# Side-chain replacements in a minibinder against a carboxymuconolactone decarboxylase family protein

The surface covered by the binder was largely helical, with hydrophobic side chains bordered by charged and polar ones. It belonged to a carboxymuconolactone decarboxylase family protein from the Terrabacteria group, and the 64-residue binder laid two helices and their connecting loop across it. All structures and outcomes here were computed rather than measured, so every statement about binding is a prediction.

Target sequence: MSRGAAPVRQLPGTADEIRARVPAVLEAYEFTRDNVLRRGVVDQDLKELCFRFLAGDPATRDVAVRTERERAALEWAEAIAYDSDRAGDALWSRLHLLFSESELVDLGCAIGFELGYQHWRRTIGLAPRDD

Starting binder: MSDREAEVLLLEYLEFKRQAKKVFKLFKRFPKSSEEGNEFLENLKKSLEKFEEAIKEFEKENSR

This is the structural model for those sequences.
């Protein structure tokens, strides 16, 4: 949990306060939040688990309490995050057994955009998520 | 509006664009997307377009 030395912030405020300096940017973020991150055919609890994992929440790393779908989703989120060709045939086979094609597209889009938000937030000195 | 505010918001767009390209690349290898899957990819594309439009309008208003 330690942040060590805090990153030097470029701007004061929360992420939304920074975006609101240009209302159209905040509106673009809100569209993404509502239509990519929080809407779809994959259960929101699973998406939120992946998002917390990307943010480094140590509770998400306890695989003993996870279902097969959750483990596969977390493994895929890790592969996407680290730009890994390591989403190899074995992981792809498991994903297609556990998720429909529509679910994979939904989840992959959500993971990808959440990564961008978290990376941007870290770069400007904010925590990766507000939660 | 300061140049730093513009840079920070442009960075958000560039990070989104990078991640979106990774996502599109992942799904390029599927044999074909379902109709429902295509809707999710279109929402991703629309999100990028909204960010791009917002940045262009911001830059236009603050460039001169």
């Amino acid at each position: 949990m330690s942040r060590g030395a805090a990153p030097v912030r470029q701007l004061p405020g929360t992420a939304d306060e920074i975006r609101a300096r240009v209302p159209a940017v905040l509106e673009a973020y809100e569209f993404t939040r509502d239509n990519v991150l929080r809407r779809g055919v994959v259960d929101q609890d699973l998406k939120e688990l992946c998002f917390r994992f990307l943010a480094g929440d140590p509770a998400t790393r306890d695989v003993a309490v996870r279902t097969e779908r959750e483990r596969a989703a977390l493994e895929w989120a890790e592969a996407i995050a680290y730009d890994s060709d390591r989403a190899g045939d074995a992981l792809w086979s498991r994903l297609h057994l556990l998720f429909s094609e529509s679910e994979l597209v939904d989840l992959g889009c959500a993971i990808g955009f959440e990564l961008g938000y978290q990376h941007w937030r870290r770069t400007i000195g904010l925590a990766p998520r507000d939660d | 509006m300061s140049d730093r505010e513009a840079e920070v918001l442009l960075l958000e767009y560039l990070e989104f664009k990078r991640q979106a390209k990774k996502v599109f690349k992942l799904f390029k290898r599927f044999p074909k997307s379902s109709e429902e899957g295509n809707e999710f990819l279109e929402n991703l594309k629309k999100s990028l377009e909204k960010f791009e439009e917002a940045i262009k309008e911001f830059e236009k208003e603050n460039s001169r």

Each trial was built on and compared with the current lead, initially the starting design. Residues belong to the binder unless assigned to the target.

## The helical faces

Trial 1, V8M/F51M, replaced a valine lying against target L11, W120 and I124 and a phenylalanine against target A28 and Y29. The modelled interface was essentially unchanged, and the current lead stayed. M8 kept a backbone hydrogen bond to target W120, while M51 exchanged target Y29 for V25. Both sites apparently tolerated another hydrophobic side chain.

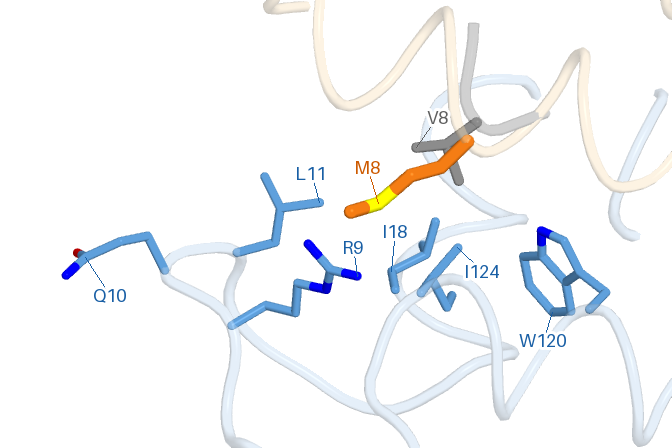
V8M near target L11, W120 and I124, with the old side chain gray, the new one orange and target residues blue. The close-ups each come from a single predicted structure, whose polar contacts are dashed; only those that persist from model to model count as bonds in the text.

In trial 2, L44E/K46I, the original leucine touched target C109 and F113, and the lysine target F31. The predicted effect was negative, and the pair was dropped. I46 still met F31, but E44 lost C109, and F27 lost several target contacts. A carboxylate was probably ill suited to this nonpolar patch.

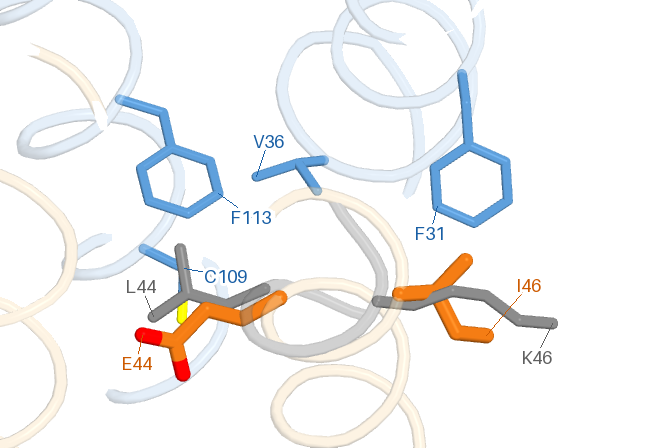
L44E/K46I with target F31, C109 and F113.

Trial 3 introduced F16W/L48R. F16 had rested against target T32, F113, G116 and Y117, whereas L48 only grazed F113. The variant, a poorer predicted binder, was set aside. W16 retained only F113, and R48 found no lasting partner. The larger ring may have fitted badly, or the charge may have been unwelcome near F113.

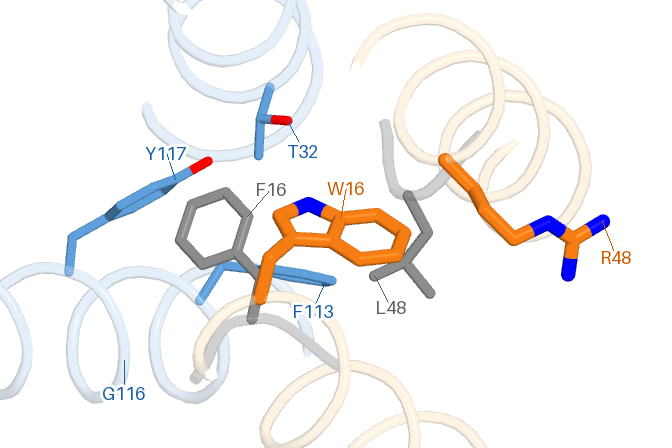
F16W/L48R with target T32, F113, G116 and Y117.

## The connecting loop and its surroundings

Trial 4, K25R/K32L, changed two lysines that had no persistent contact with the target. The modelled interface improved, and this design became the current lead. R25 remained unengaged, but L32 settled against target E101 and V105, and the backbones of S33 and S34 formed hydrogen bonds to E101. Leucine plausibly anchored the loop, although it was not tested alone.

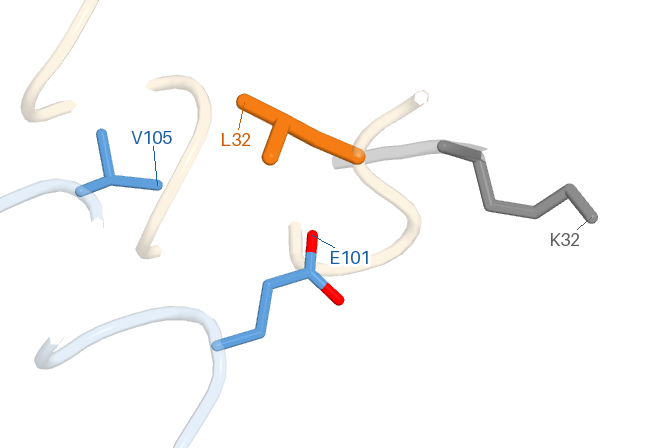
K32L with target E101 and V105.

Trial 5 made the replacements F27M/F40Y. F27 had contacted target W76, L104 and V105, and F40 target G40, V41, S102 and D106. The predicted effect was strongly negative, so neither was kept. M27 held only V105, while Y40 hydrogen-bonded to the backbone of target G40 and V41. Those bonds may have been poor compensation for the lost aromatic packing at position 27.

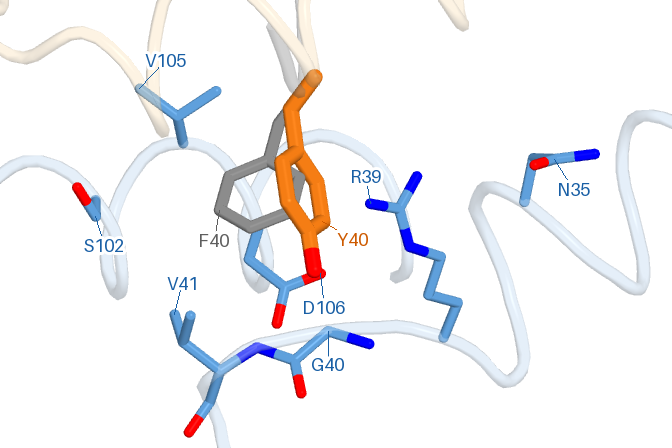
F40Y with target R39, G40, V41 and D106.

S34A/F40H, in trial 6, altered the same phenylalanine along with a serine hydrogen-bonded to target E101 and S102. The modelled interface deteriorated sharply, and the current lead stood. A34 made neither bond, and H40 touched target V105 and D106 but no longer G40 or V41. Losing the hydroxyl and introducing a smaller, more polar ring could both have contributed.

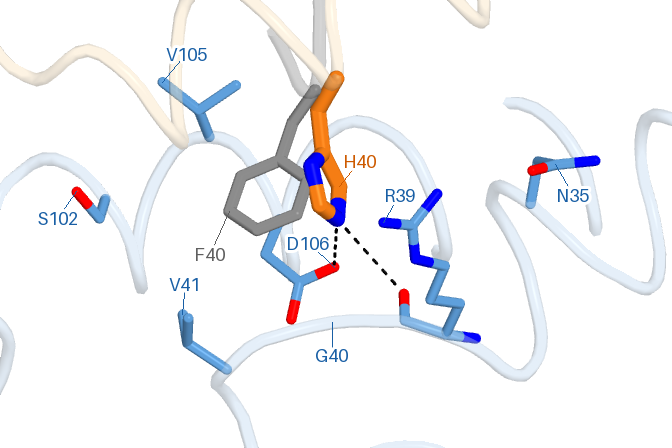
F40H with target G40, V41, V105 and D106.

Trial 7 combined K22L/F40Y, where K22 had donated a hydrogen bond to the backbone of target I80. This gave a much poorer predicted binder, which was discarded. L22 only brushed target S84, and Y40 contacted V105 alone. Leucine cannot donate a side-chain hydrogen bond to a carbonyl, which probably accounted for part of the loss.

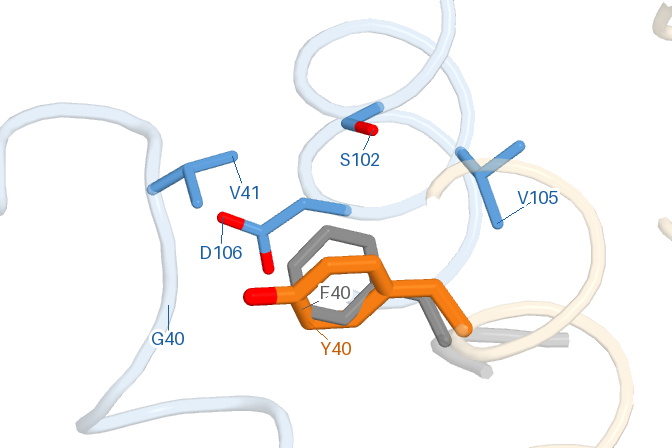
F40Y with target G40, V41 and V105.

## The amino terminus and the start of the second helix

In trial 8, R4E/F40Y, the phenylalanine was replaced together with an arginine lying close to the like-charged target R9. The pair was expected to hurt and was not retained. E4 formed no lasting salt bridge, while Y40 kept most of the former contacts and bonded to the backbone of target V41. These contacts did not explain the decline.

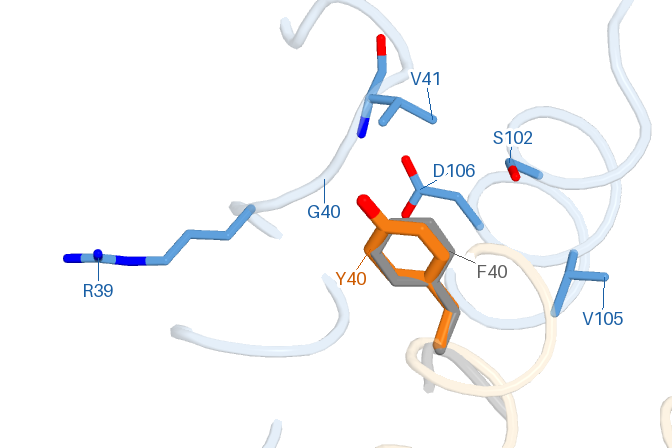
F40Y with target G40, V41, V105 and D106.

Trial 9, E5G/F40N, involved F40 again and a glutamate that touched target L11 and formed a salt bridge with target R21. The modelled interface deteriorated, leaving the current lead in place. G5 scarcely reached R21, and N40 met only target V105. The lost ion pair, the lost ring and glycine's low helix propensity were all plausible causes.

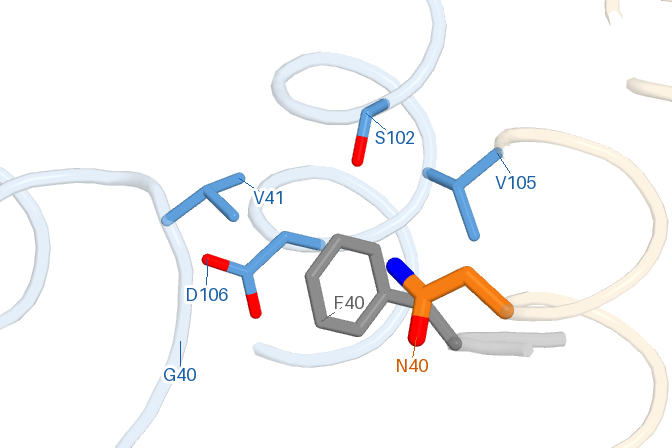
F40N with target G40, V41 and V105.

## The loop and the flanking helical contacts

Trial 10 tested S33D/L44F. S33 had bonded to target E101 through both backbone and side chain, and L44 lay against target C109 and F113. The predicted effect was negative, and the variant was abandoned. F44 preserved the leucine's contacts, but D33 kept only the backbone bond. Placing an aspartate beside E101 may have introduced repulsion.

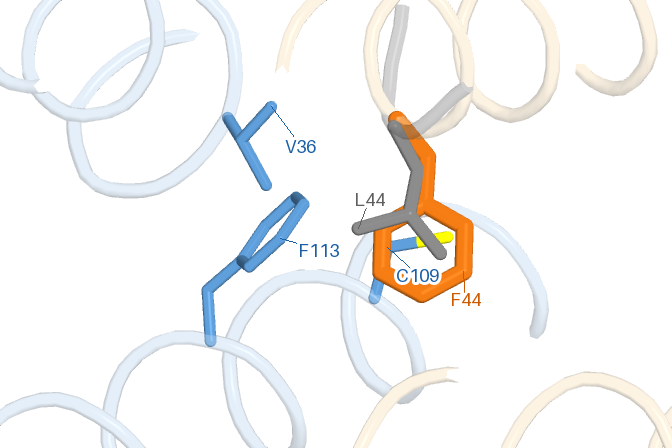
L44F with target V36, C109 and F113.

E12V/E36Y followed in trial 11. E12 had formed a salt bridge with target R19 and lain against W120, while E36 touched target S102. The result was a far poorer predicted binder and was not pursued. The model could not place it reliably, so its contacts could not be interpreted. Removal of the salt bridge was one possible cause.

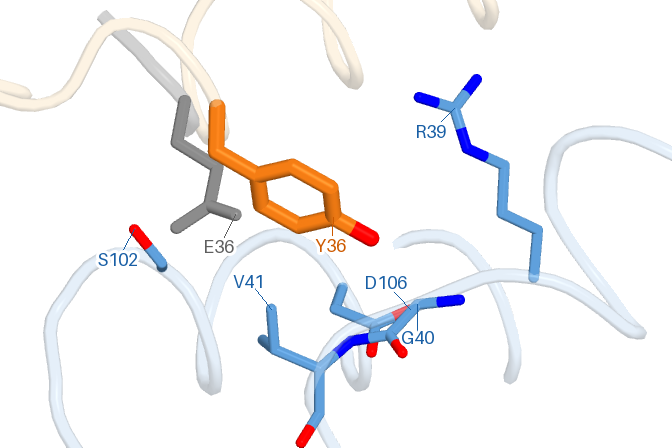
E36Y with target V41, S102 and D106.

Trial 12, R4Q/F40Y, returned to the arginine beside target R9 and the phenylalanine over target G40 and V41. These replacements were expected to hurt and were not adopted. Q4 bonded to the backbone of target Q10, and Y40 touched G40 and V105. Tyrosine had accompanied a decline with every partner, suggesting that its hydroxyl suited the site poorly.

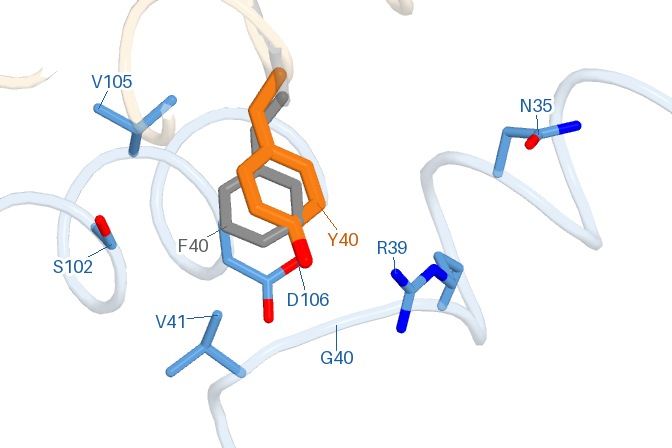
F40Y with target G40, V41 and V105.

## The helical faces and the loop margin

In trial 13, F16A/K50M, the outgoing phenylalanine contacted target F113, G116 and Y117, and the lysine target A28 and F31. The variant was a better predicted binder and became the current lead. A16 kept only F113, while M50 added target E27 to the lysine's partners. Methionine may have covered A28 and F31 more favorably, and alanine may have relieved crowding, consistent with the earlier tryptophan result.

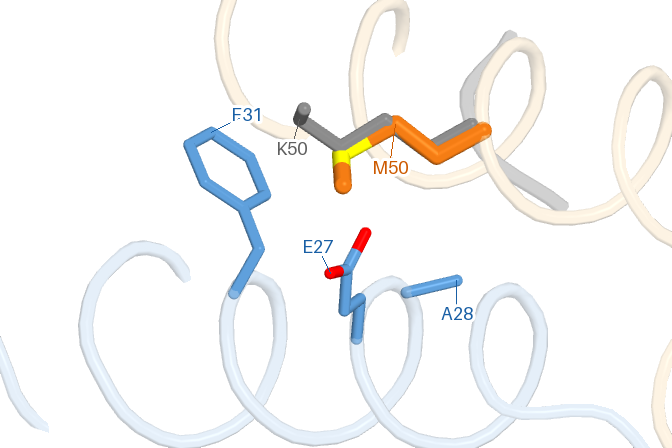
K50M with target E27, A28 and F31.

Trial 14 introduced S34T/F40I, at the serine bonded to target E101 and S102 and the phenylalanine spanning target G40, V41, S102, V105 and D106. The modelled interface deteriorated markedly, and both were rejected. T34 preserved the hydrogen bonds, whereas I40 gained target C109 but lost G40, V41 and S102. The branched side chain probably could not substitute for the ring's reach.

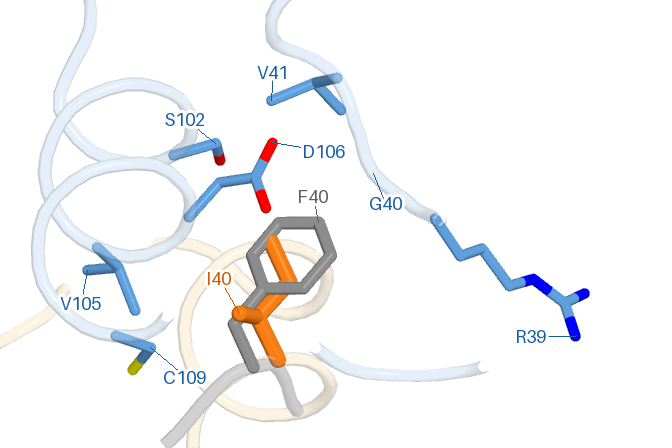
F40I with target G40, V41, V105, D106 and C109.

G37A/A54M, in trial 15, enlarged a glycine that skimmed target S102 and V105 and an alanine against target A24 and V25. The predicted effect was negative, so the current lead remained. A37 met target E101 and V105, M54 had the same partners as before, and amino-terminal contacts shifted. Added bulk may have displaced the binder.

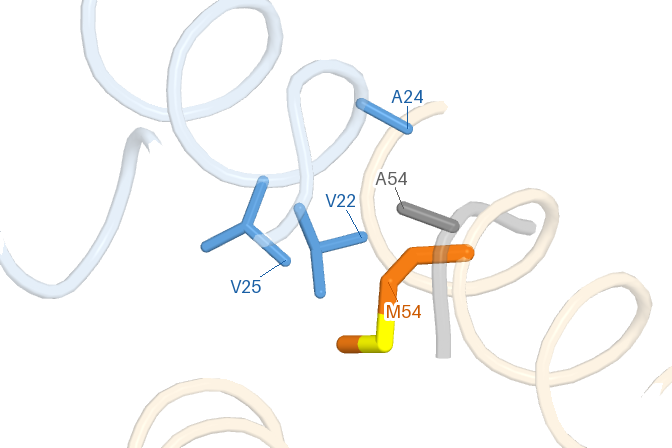
A54M with target V22, A24 and V25.

Trial 16, A20S/I55T, changed residues in only marginal contact with target G112 and V25, respectively. The modelled interface improved, and the pair was carried forward. S20 lightly touched target G112 and F113, T55 had no stable partner, and F58 gained target V25. The contacts offered no clear explanation.

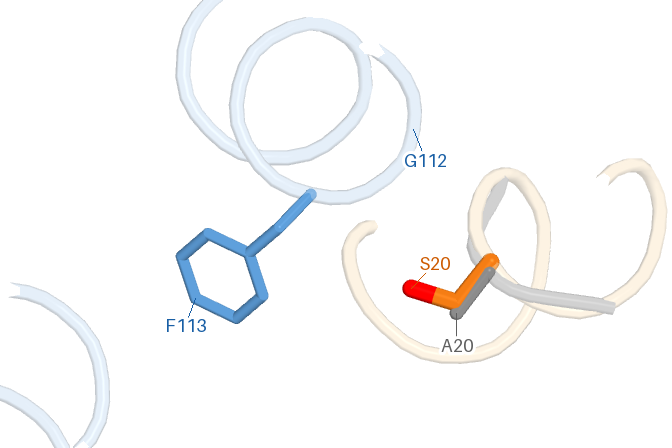
A20S with target G112 and F113.

## What the target wants from a binder

The best design carried F16A/A20S/K25R/K32L/K50M/I55T and was a far better predicted binder than the start, with a confidently modelled interface.

Final binder: MSDREAEVLLLEYLEAKRQSKKVFRLFKRFPLSSEEGNEFLENLKKSLEMFEEATKEFEKENSR

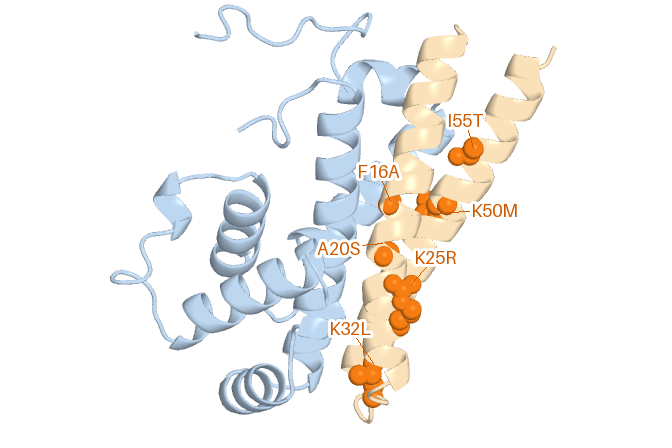
The final complex, with the target pale blue, the binder pale orange and side chains differing from the start as orange spheres.

Because replacements came in pairs, individual preferences remained inferences. The predictions favored hydrophobic side chains along the interface: F27 against target W76 and V105, L32 beside V105, L44 against C109 and F113, and M50 over A28 and F31. They favored phenylalanine at position 40, where every trial with another residue fared worse, and small residues at 16, 20, 37 and 54.

Among polar contacts, the predictions favored keeping E5 and E12 opposite target R21 and R19, K22 at the backbone of target I80, and S33 and S34 beside target E101 and S102. They argued against charge near target F113, an acidic residue beside target E101, and extra bulk where the two proteins already lay close.